The target is PurS, a subunit of phosphoribosylformylglycinamidine synthase from a Trueperaceae bacterium.

Target sequence: MPEFRAVVLVMLKPSLLDPQGRAVERTVQRLGSKNVKDMRIGKRIELFIEGDREAVEVQLEGLAREVLSNPITEDFSIQLSEL

Starting nanobody, numbered sequentially rather than by an antibody scheme: QVQLVESGGGLVQAGDSLRLSCAASGRGEIIFVMAWFRQAPGKEREFVAAIRSINGRTYYADSVRGRFTISKDNAKNTVNLRMNSLKSEDTAIYYCAASVTYYSGPVFGEEDYDYWGQGTQVTVSS

Predicted structure:
């Protein structure tokens, strides 16, 4: 069966405050980089998955939406490469 | 890399129909969204329609809703734009675009697309 490499990026929605991003942003500014603004932090999730292409696309979208992210507070993106 | 080739443009009269096609080719990358944008003389390029590969969900600009239909040919790696009830305001260069990124959010901006075709001219005379 075909094998794929996937990268899923998960970020808080732009309209929501990002407490972790803000905490790091303030630290970076305190250490001298005061020109840094609007820092946001997310997750990069790398995985391999095998199966029929169309089934893999559907499965991965479902995982990203239901398990890897919180659909109320986060957006995600997926890139998929066949190996 | 992905290569996109548009076809089907031409000169038609107001009220006519026209079908544009976009063939995608390339290796290794998965296309999640294909879309059409257009650029009229003296204007910025604007979103027209898009279709997602996963669920076939379609999106349309308000100016074309009800008149244009985007569809995907499952037997070929192509996307089509059927344009009905054409108006002189639809005169533009139509560009095919593709994204190799699935975004959970909207896909209406040029920045959401990684690959672009060369464009095909559509001219609607009154």
């Amino acid at each position: 069966m075909p094998e794929f490499r996937a990268v899923v990026l998960v970020m808080l929605k732009p309209s929501l405050l990002d407490p972790q991003g803000r905490a790091v942003e303030r630290t970076v500014q305190r250490l001298g980089s005061k020109n840094v603004k609007d820092m946001r932090i997310g997750k990069r999730i790398e995985l391999f998955i095998e199966g029929d292409r169309e089934a893999v696309e559907v499965q991965l979208e479902g995982l990203a939406r239901e398990v890897l992210s919180n659909p109320i507070t986060e957006d995600f993106s997926i890139q998929l490469s066949e190996l | 890399q992905v290569q996109l080739v548009e076809s089907g443009g031409g000169l038609v009269q107001a009220g006519d129909s026209l079908r544009l096609s976009c063939a995608a080719s390339g290796r290794g990358e998965i296309i999640f969204v294909m879309a059409w944008f257009r650029q009229a003389p003296g204007k910025e390029r604007e979103f027209v329609a898009a279709i997602r590969s996963i669920n076939g969900r379609t999106y349309y600009a308000d100016s074309v809703r009800g008149r244009f239909t985007i569809s995907k040919d499952n037997a070929k790696n192509t996307v089509n734009l059927r344009m009905n009830s054409l108006k002189s305001e639809d005169t533009a260069i139509y560009y095919c675009a593709a994204s190799v990124t699935y975004y959970s959010g909207p896909v209406f901006g040029e920045e959401d697309y990684d690959y672009w075709g060369q464009g095909t001219q559509v001219t609607v005379s009154s």

All structures and binding effects here are computed predictions, not measurements.

## Candidate 1: position 102

Q: What is the predicted outcome of changing the binder's Tyr102 to Ile on complex formation?

A: Complex formation is predicted to be strongly disfavoured, so the starting design remains the baseline. Tyr102, in the CDR3 loop, rests against the target's Glu61, Phe76 and Ile78, and pairs backbones with Ile78. The variant has no reliable pose. A short, branched side chain probably cannot cover what the ring does.

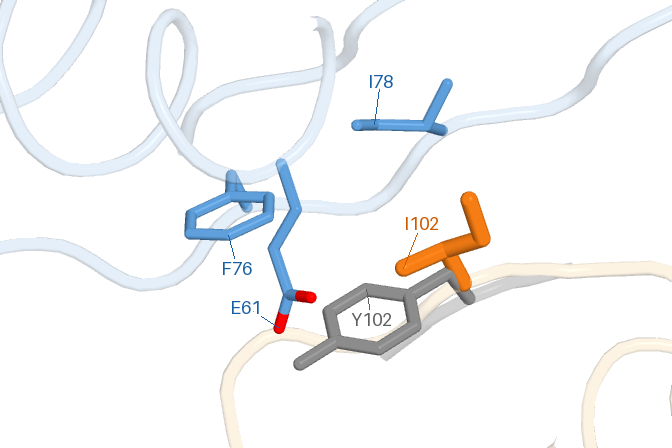
Tyr102 to Ile beside Glu61, Phe76 and Ile78, with the old side chain gray, the new one orange and target residues blue. These views use one predicted model apiece and draw its polar contacts as dashes; the text follows the consensus of the predictions, so the two can differ.

## Candidate 2: positions 28 and 103

Q: If we change Gly28 to Asp and Tyr103 to Arg, should we expect the binder to improve?

A: No, expect a decline, and the baseline stays. In CDR1, Gly28 makes a backbone hydrogen bond with the target's Glu82, which Asp merely grazes, perhaps because both are acidic. Tyr103 lies against the target's Ser77, while Arg only brushes Phe76 and Ser77. Either loss could be responsible.

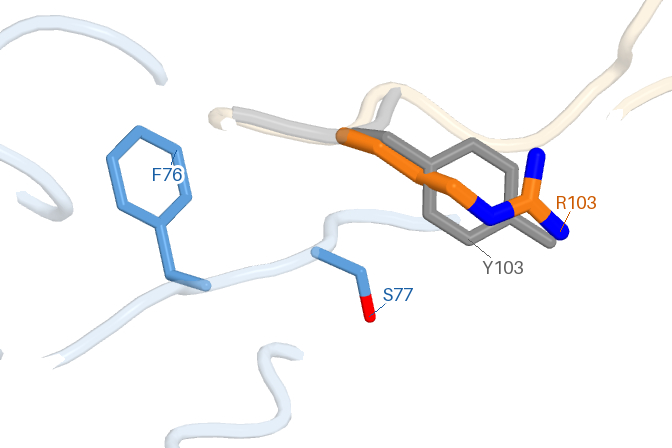
Tyr103 to Arg beside the target's Phe76 and Ser77.

## Candidate 3: positions 101 and 102

Q: Is changing Thr101 to Arg and Tyr102 to Phe predicted to make this a weaker binder?

A: Yes, much weaker in the prediction, and neither change is kept. Thr101, in CDR3, touches and hydrogen-bonds to the target's Gln79. Arg is far longer, while Phe retains the neighbouring ring without its hydroxyl. No dependable pose emerges, and the pairing leaves open whether Phe alone is tolerated.

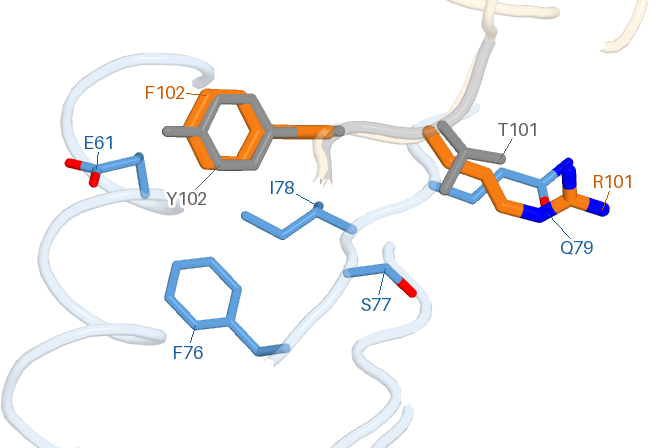
Thr101 to Arg and Tyr102 to Phe beside the target's Glu61 and Phe76 through Gln79.

## Candidate 4: positions 102 and 103

Q: Would a variant with Tyr102 to Val and Tyr103 to Pro be expected to bind less well than the baseline?

A: Yes, far weaker binding is predicted, so both are dropped. The two binder rings lie along the target strand running from Phe76 to Ile78, and without them the complex cannot be placed with confidence. Val offers less surface, and Pro may distort a backbone that pairs with that strand.

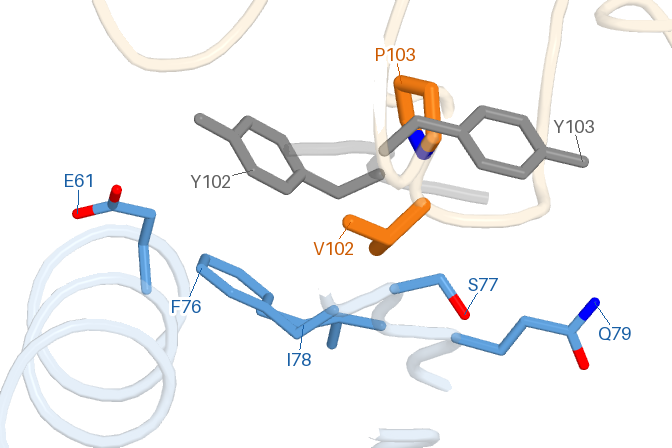
Tyr102 to Val and Tyr103 to Pro, laid onto the earlier pose beside the target's Glu61 and Phe76 through Gln79.

## Candidate 5: positions 54 and 101

Q: Does changing Ile54 to Tyr and Thr101 to Leu disrupt association with the target?

A: Yes, association is predicted to be severely disrupted, and the baseline holds. Ile54, in CDR2, leans on Glu57 and Glu61 of a target helix. Tyr may crowd that spot, and Leu lacks a hydroxyl to bond with the target's Gln79, but no trustworthy pose exists to check either idea.

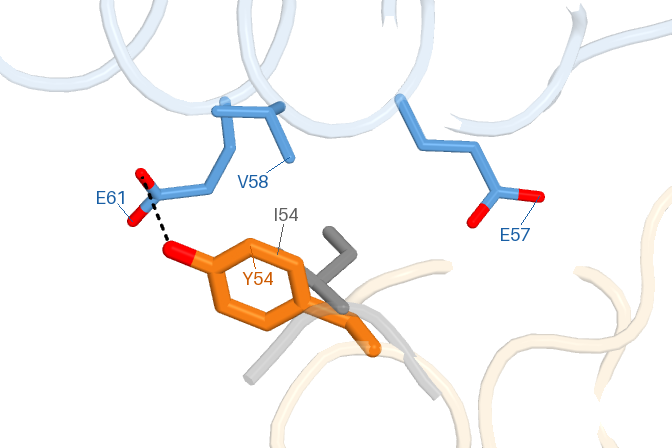
Ile54 to Tyr beside the target's Glu57, Val58 and Glu61.

## Candidate 6: positions 30 and 104

Q: Plainly, does changing Ile30 to Trp and Ser104 to Ala help or harm predicted binding?

A: It harms predicted binding badly, and both are discarded. Ile30, in CDR1, sits against the target's Arg53, Glu57 and Leu80. Trp keeps the first two contacts and adds hydrogen bonds to Glu57 and the Leu80 backbone, but the pose shifts.

In CDR3, Ser104 grips the target's Phe76 backbone through both its own backbone and its hydroxyl, whereas Ala makes no lasting contact. The new bonds apparently cannot make up for what is lost.

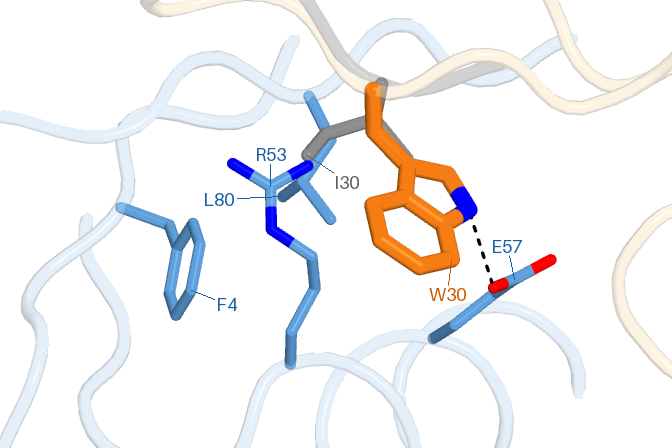
Ile30 to Trp beside the target's Phe4, Arg53, Glu57 and Leu80.

## Candidate 7: positions 54 and 101

Q: How should changing Ile54 to Ser and Thr101 to Glu affect complex formation?

A: It is predicted to be heavily disfavoured, leaving the baseline in place. The variant finds no convincing pose. Ser offers little surface to the target's Glu57 and Glu61, while Glu replaces the short partner of the target's Gln79 and brings negative charge to an already acidic face. Both could contribute.

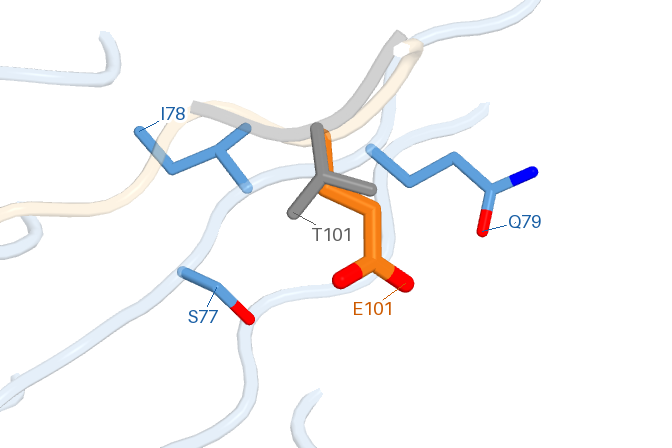
Thr101 to Glu beside the target's Ser77, Ile78 and Gln79.

## Candidate 8: positions 28 and 101

Q: Should we expect improvement from changing Gly28 to His and Thr101 to Gly?

A: No, expect a steep decline, so neither carries forward. The pose is again too uncertain to read. His adds bulk where the binder's backbone meets the target's Glu82, and Gly removes the side chain that bonds to Gln79. Thr101 looks valuable, though none of these variants changes it alone.

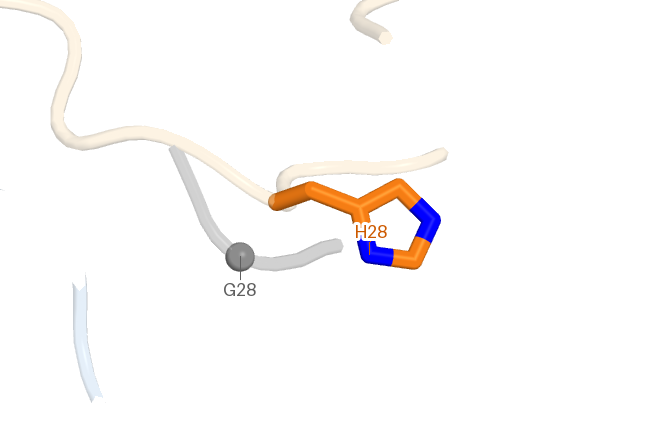
Gly28 to His, laid onto the earlier pose, with no target residue near enough to draw.

## Candidate 9: position 100

Q: Is changing Val100 to Pro predicted to make the nanobody a weaker binder?

A: No, it is predicted to be stronger, and this becomes the baseline. Both Val and Pro only skim the target's Ile78 and Gln79, so these contacts do not explain the gain. Pro restricts backbone motion and may hold the following stretch of CDR3 in its binding shape.

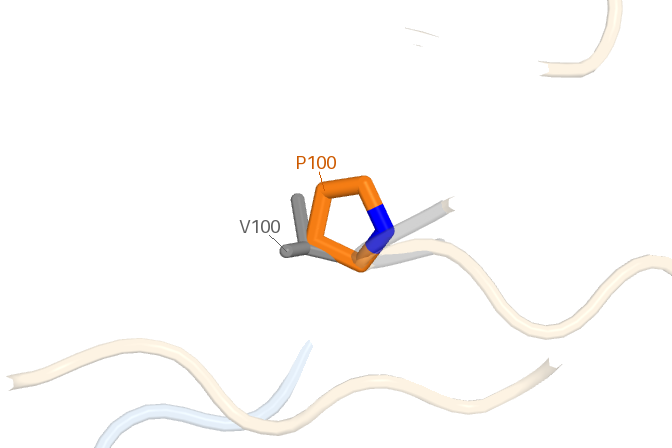
Val100 to Pro, with no target residue close enough to show.

## Candidate 10: position 112

Q: Would the Asp112 to Leu variant be expected to bind less well than the baseline?

A: No, comparable binding is predicted, and the baseline keeps Asp. Neither side chain at this CDR3 position makes steady contact with the target, which probably explains why swapping a charge for a hydrocarbon matters so little.

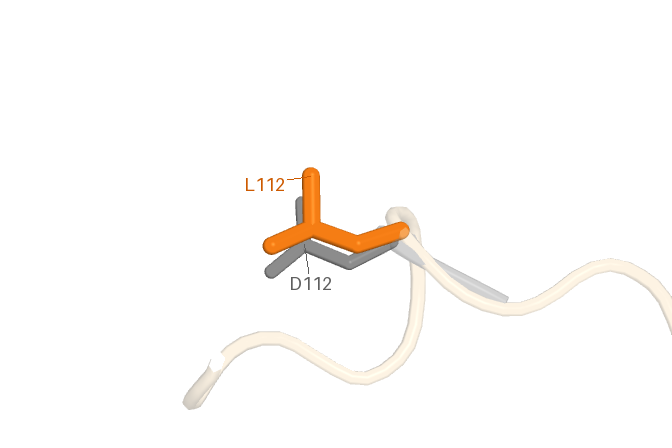
Asp112 to Leu, with no target residue within drawing range.

## Candidate 11: positions 54 and 104

Q: Does changing Ile54 to Lys and Ser104 to Leu disrupt association?

A: Yes, the predicted disruption is large, and both are set aside. In this baseline, Ile54 touches the target's Glu57, Val58 and Glu61. Lys might seem suited to those acids, but the binder adopts a different pose in which Lys keeps only Glu61 and approaches the target's positively charged Arg65. Leu104 loses serine's hydrogen bonds to the target's Phe76 and meets Pro71 instead.

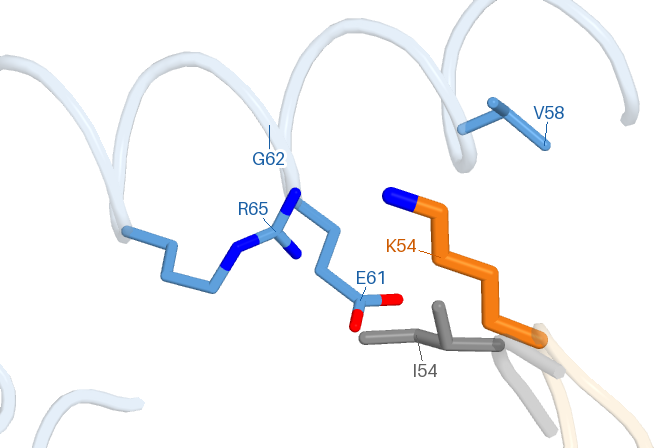
Ile54 to Lys, with the old binder laid onto the new pose beside the target's Val58, Glu61, Gly62 and Arg65.

## Candidate 12: positions 32 and 102

Q: Does changing Phe32 to Tyr and Tyr102 to Ile help or harm?

A: It harms predicted binding, so the baseline stands. Phe32, in CDR1, contacts the target's Glu57, Ile78 and Leu80. Tyr hydrogen-bonds to Arg53 and Glu57 but leaves the two nonpolar residues. Ile102 holds only the target's Ile78, giving up Phe76 and Glu61, to which Tyr102 hydrogen-bonds in this baseline.

Elsewhere, the binder's Arg52 gains a salt bridge with Glu61 and its Thr101 reaches Ser77, while its Ile30 and Ile54 lose nonpolar contacts. Trading hydrophobic packing for polar bonds seems a poor bargain here.

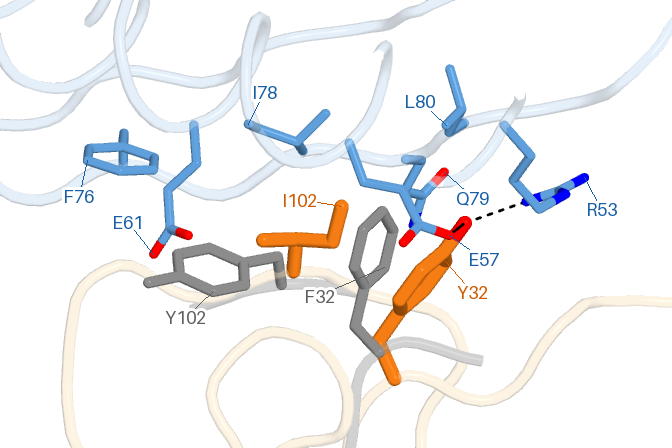
Phe32 to Tyr and Tyr102 to Ile among target residues including Arg53, Glu57, Glu61, Phe76, Ile78 and Leu80.

## Candidate 13: position 30

Q: What does changing Ile30 to Asp do to complex formation?

A: It is predicted to be disfavoured, and Ile stays. Ile30 now nestles against the target's Phe4, Arg53 and Leu80. Asp forms a salt bridge with Arg53 but abandons the other two. This single change suggests that covering the nonpolar patch is worth more than pairing with the nearby charge.

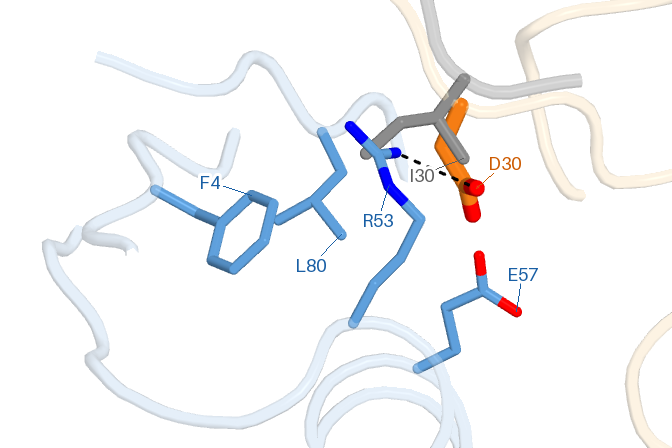
Ile30 to Asp beside the target's Phe4, Arg53, Glu57 and Leu80.

## Candidate 14: position 54

Q: If we change Ile54 to Asp, should the binder improve?

A: No, expect a sharp decline, so Ile is retained. No credible pose remains. Asp removes the hydrocarbon that meets the target's Val58 and would put a negative charge beside Glu57 and Glu61, so lost packing and repulsion probably act together.

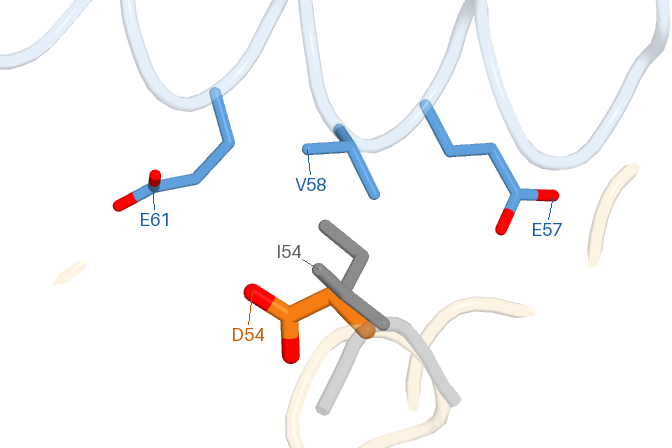
Ile54 to Asp beside the target's Glu57, Val58 and Glu61.

## Candidate 15: positions 32 and 102

Q: Is changing Phe32 to Tyr and Tyr102 to Asn expected to weaken the binder?

A: Yes, it is predicted to be far weaker, and the baseline is unchanged. Both original rings touch the target's Ile78, and both replacements are more polar, with Asn also much smaller. That may undermine the nonpolar centre of the interface, although the pose is too doubtful to tell.

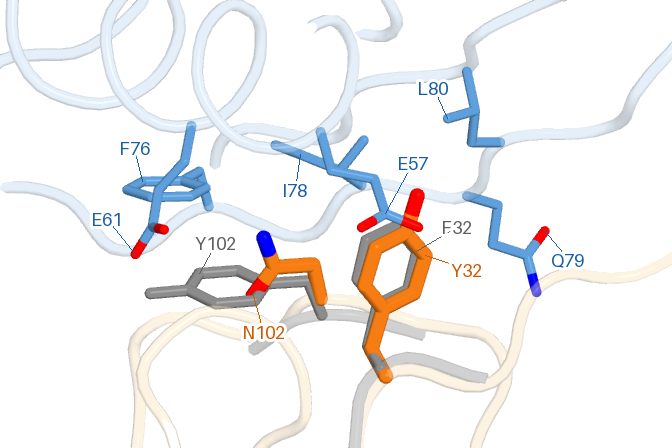
Phe32 to Tyr and Tyr102 to Asn beside the target's Glu57, Glu61, Phe76, Ile78, Gln79 and Leu80.

## Candidate 16: positions 105 and 112

Q: Is weaker binding expected with Gly105 to Tyr and Asp112 to Leu?

A: No, better binding is predicted, and both enter the baseline. Gly105 has no stable contact, whereas Tyr lies against the target's Asp75, extending CDR3's reach along the strand. The binder's Ile54 does slip off the target's Val58. Leu112 remains out of contact and made little difference alone, so Tyr105 is the likely source of the gain.

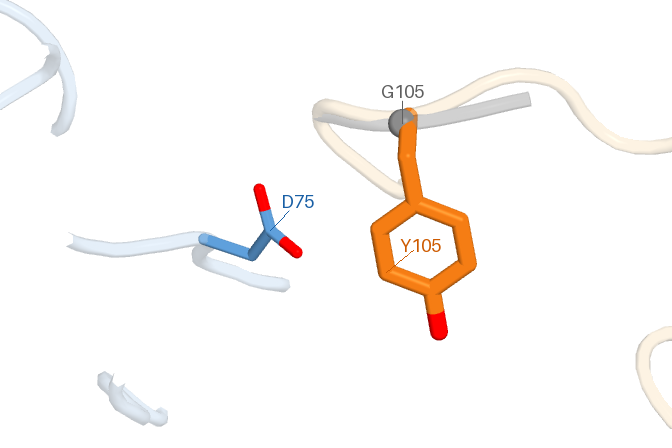
Gly105 to Tyr beside the target's Asp75.

## Candidate 17: positions 28 and 30

Q: Does changing Gly28 to Ile and Ile30 to Leu disrupt association?

A: Yes, severely in the prediction, so neither is adopted. Gly28, by now only grazing the target's Glu82, gives way to an Ile with no consistent contact. Leu30 loses the target's Phe4 and Leu80 and scarcely reaches Arg53, although the binder's Glu29 gains a backbone hydrogen bond to Arg53. Either the lost glycine flexibility or leucine's different branching may reshape CDR1.

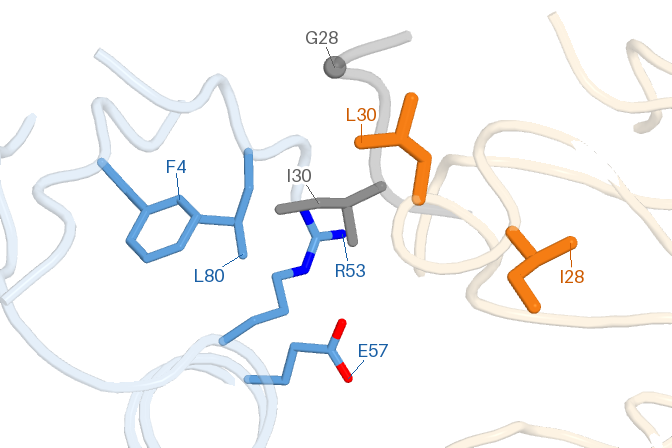
Gly28 to Ile and Ile30 to Leu beside the target's Phe4, Arg53, Glu57 and Leu80.

## Candidate 18: positions 102 and 103

Q: Put simply, does changing Tyr102 to Leu and Tyr103 to Ser help or harm?

A: It greatly harms predicted binding, and both tyrosines stay. Leu102 still touches the target's Glu61 and pairs with Ile78, but loses Phe76 and the hydrogen bond to Glu61. Ser103 keeps the target's Ser77, and the binder's Ser104 gains a bond to Asp75.

The losses extend to CDR1, where Ile30 leaves the target's Phe4 and Phe32 leaves Ile78 and Leu80. The CDR3 rings may help seat the whole binder.

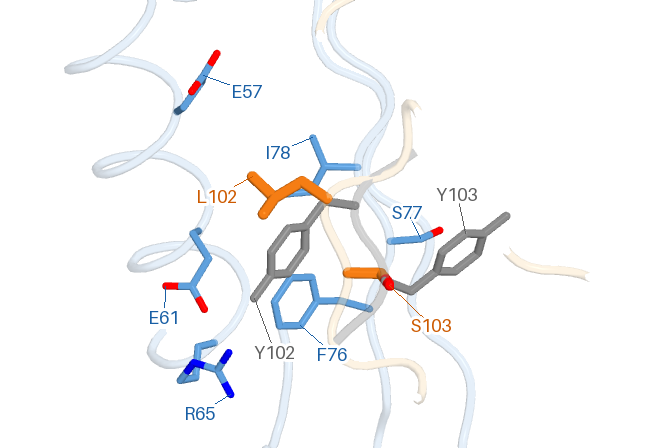
Tyr102 to Leu and Tyr103 to Ser among target residues including Glu61, Phe76, Ser77 and Ile78.

## Candidate 19: positions 106 and 107

Q: What is the predicted outcome of changing Pro106 to Gly and Val107 to Pro?

A: Complex formation is predicted to be favoured, and both join the baseline. Neither CDR3 position holds a contact before or after, though the binder's Phe32 now also meets the target's Gln79. Moving the proline along may let the loop turn more comfortably, but the contacts give no firm explanation.

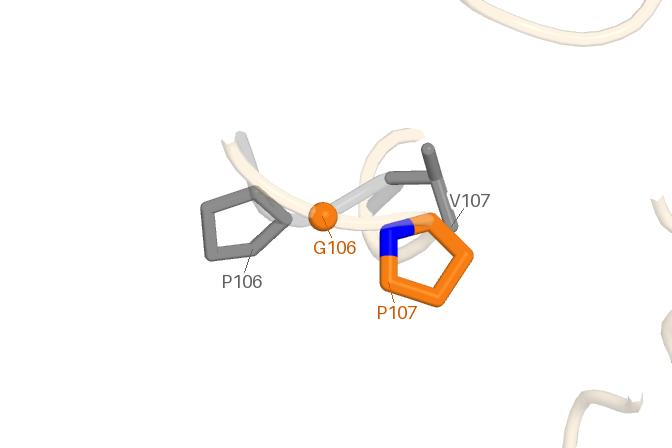
Pro106 to Gly and Val107 to Pro, with no target residue near enough to appear.

## What this target wants

Candidate 19 is the best design overall, with a confidently modelled interface and much better predicted binding than the start. It carries Val100 to Pro, Gly105 to Tyr, Pro106 to Gly, Val107 to Pro and Asp112 to Leu.

Final sequence: QVQLVESGGGLVQAGDSLRLSCAASGRGEIIFVMAWFRQAPGKEREFVAAIRSINGRTYYADSVRGRFTISKDNAKNTVNLRMNSLKSEDTAIYYCAASPTYYSYGPFGEELYDYWGQGTQVTVSS

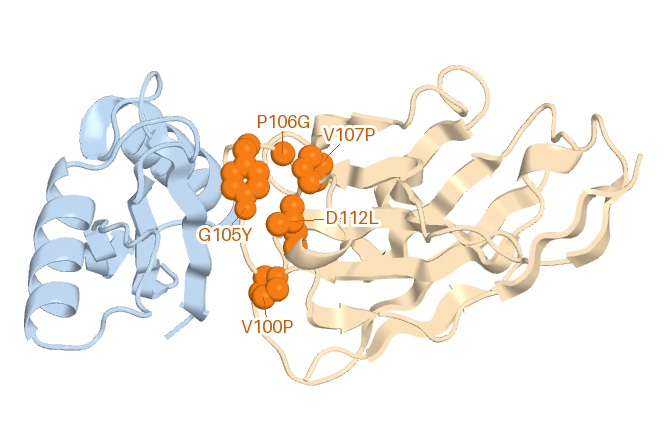
The final complex, with the target pale blue, the binder pale orange and side chains that differ from the start as orange spheres.

The predictions favour a CDR3 that pairs with the target's strand. The binder's Tyr102 is central, bonding to Glu61 and the Ile78 backbone while covering Phe76, and every variant replacing it fares worse. Small hydroxyl side chains appear to suit binder positions 101 and 104, facing Gln79 and the Phe76 backbone. Tyrosines at 103 and 105 add contact with Ser77 and Asp75.

Beside these, the predictions favour nonpolar side chains: the binder's Ile30 on the target's Phe4 and Leu80, Phe32 on Ile78 and Leu80, and Ile54 on the helix at Glu57, Val58 and Glu61. The binder's Ser53 adds a hydrogen bond to Glu57.

They argue against acids at binder positions 30 and 54, against sacrificing packing for polar bonds, and, more tentatively, against replacing Gly28. The predicted gains come from keeping the main contact residues and adjusting the CDR3 positions on either side of them.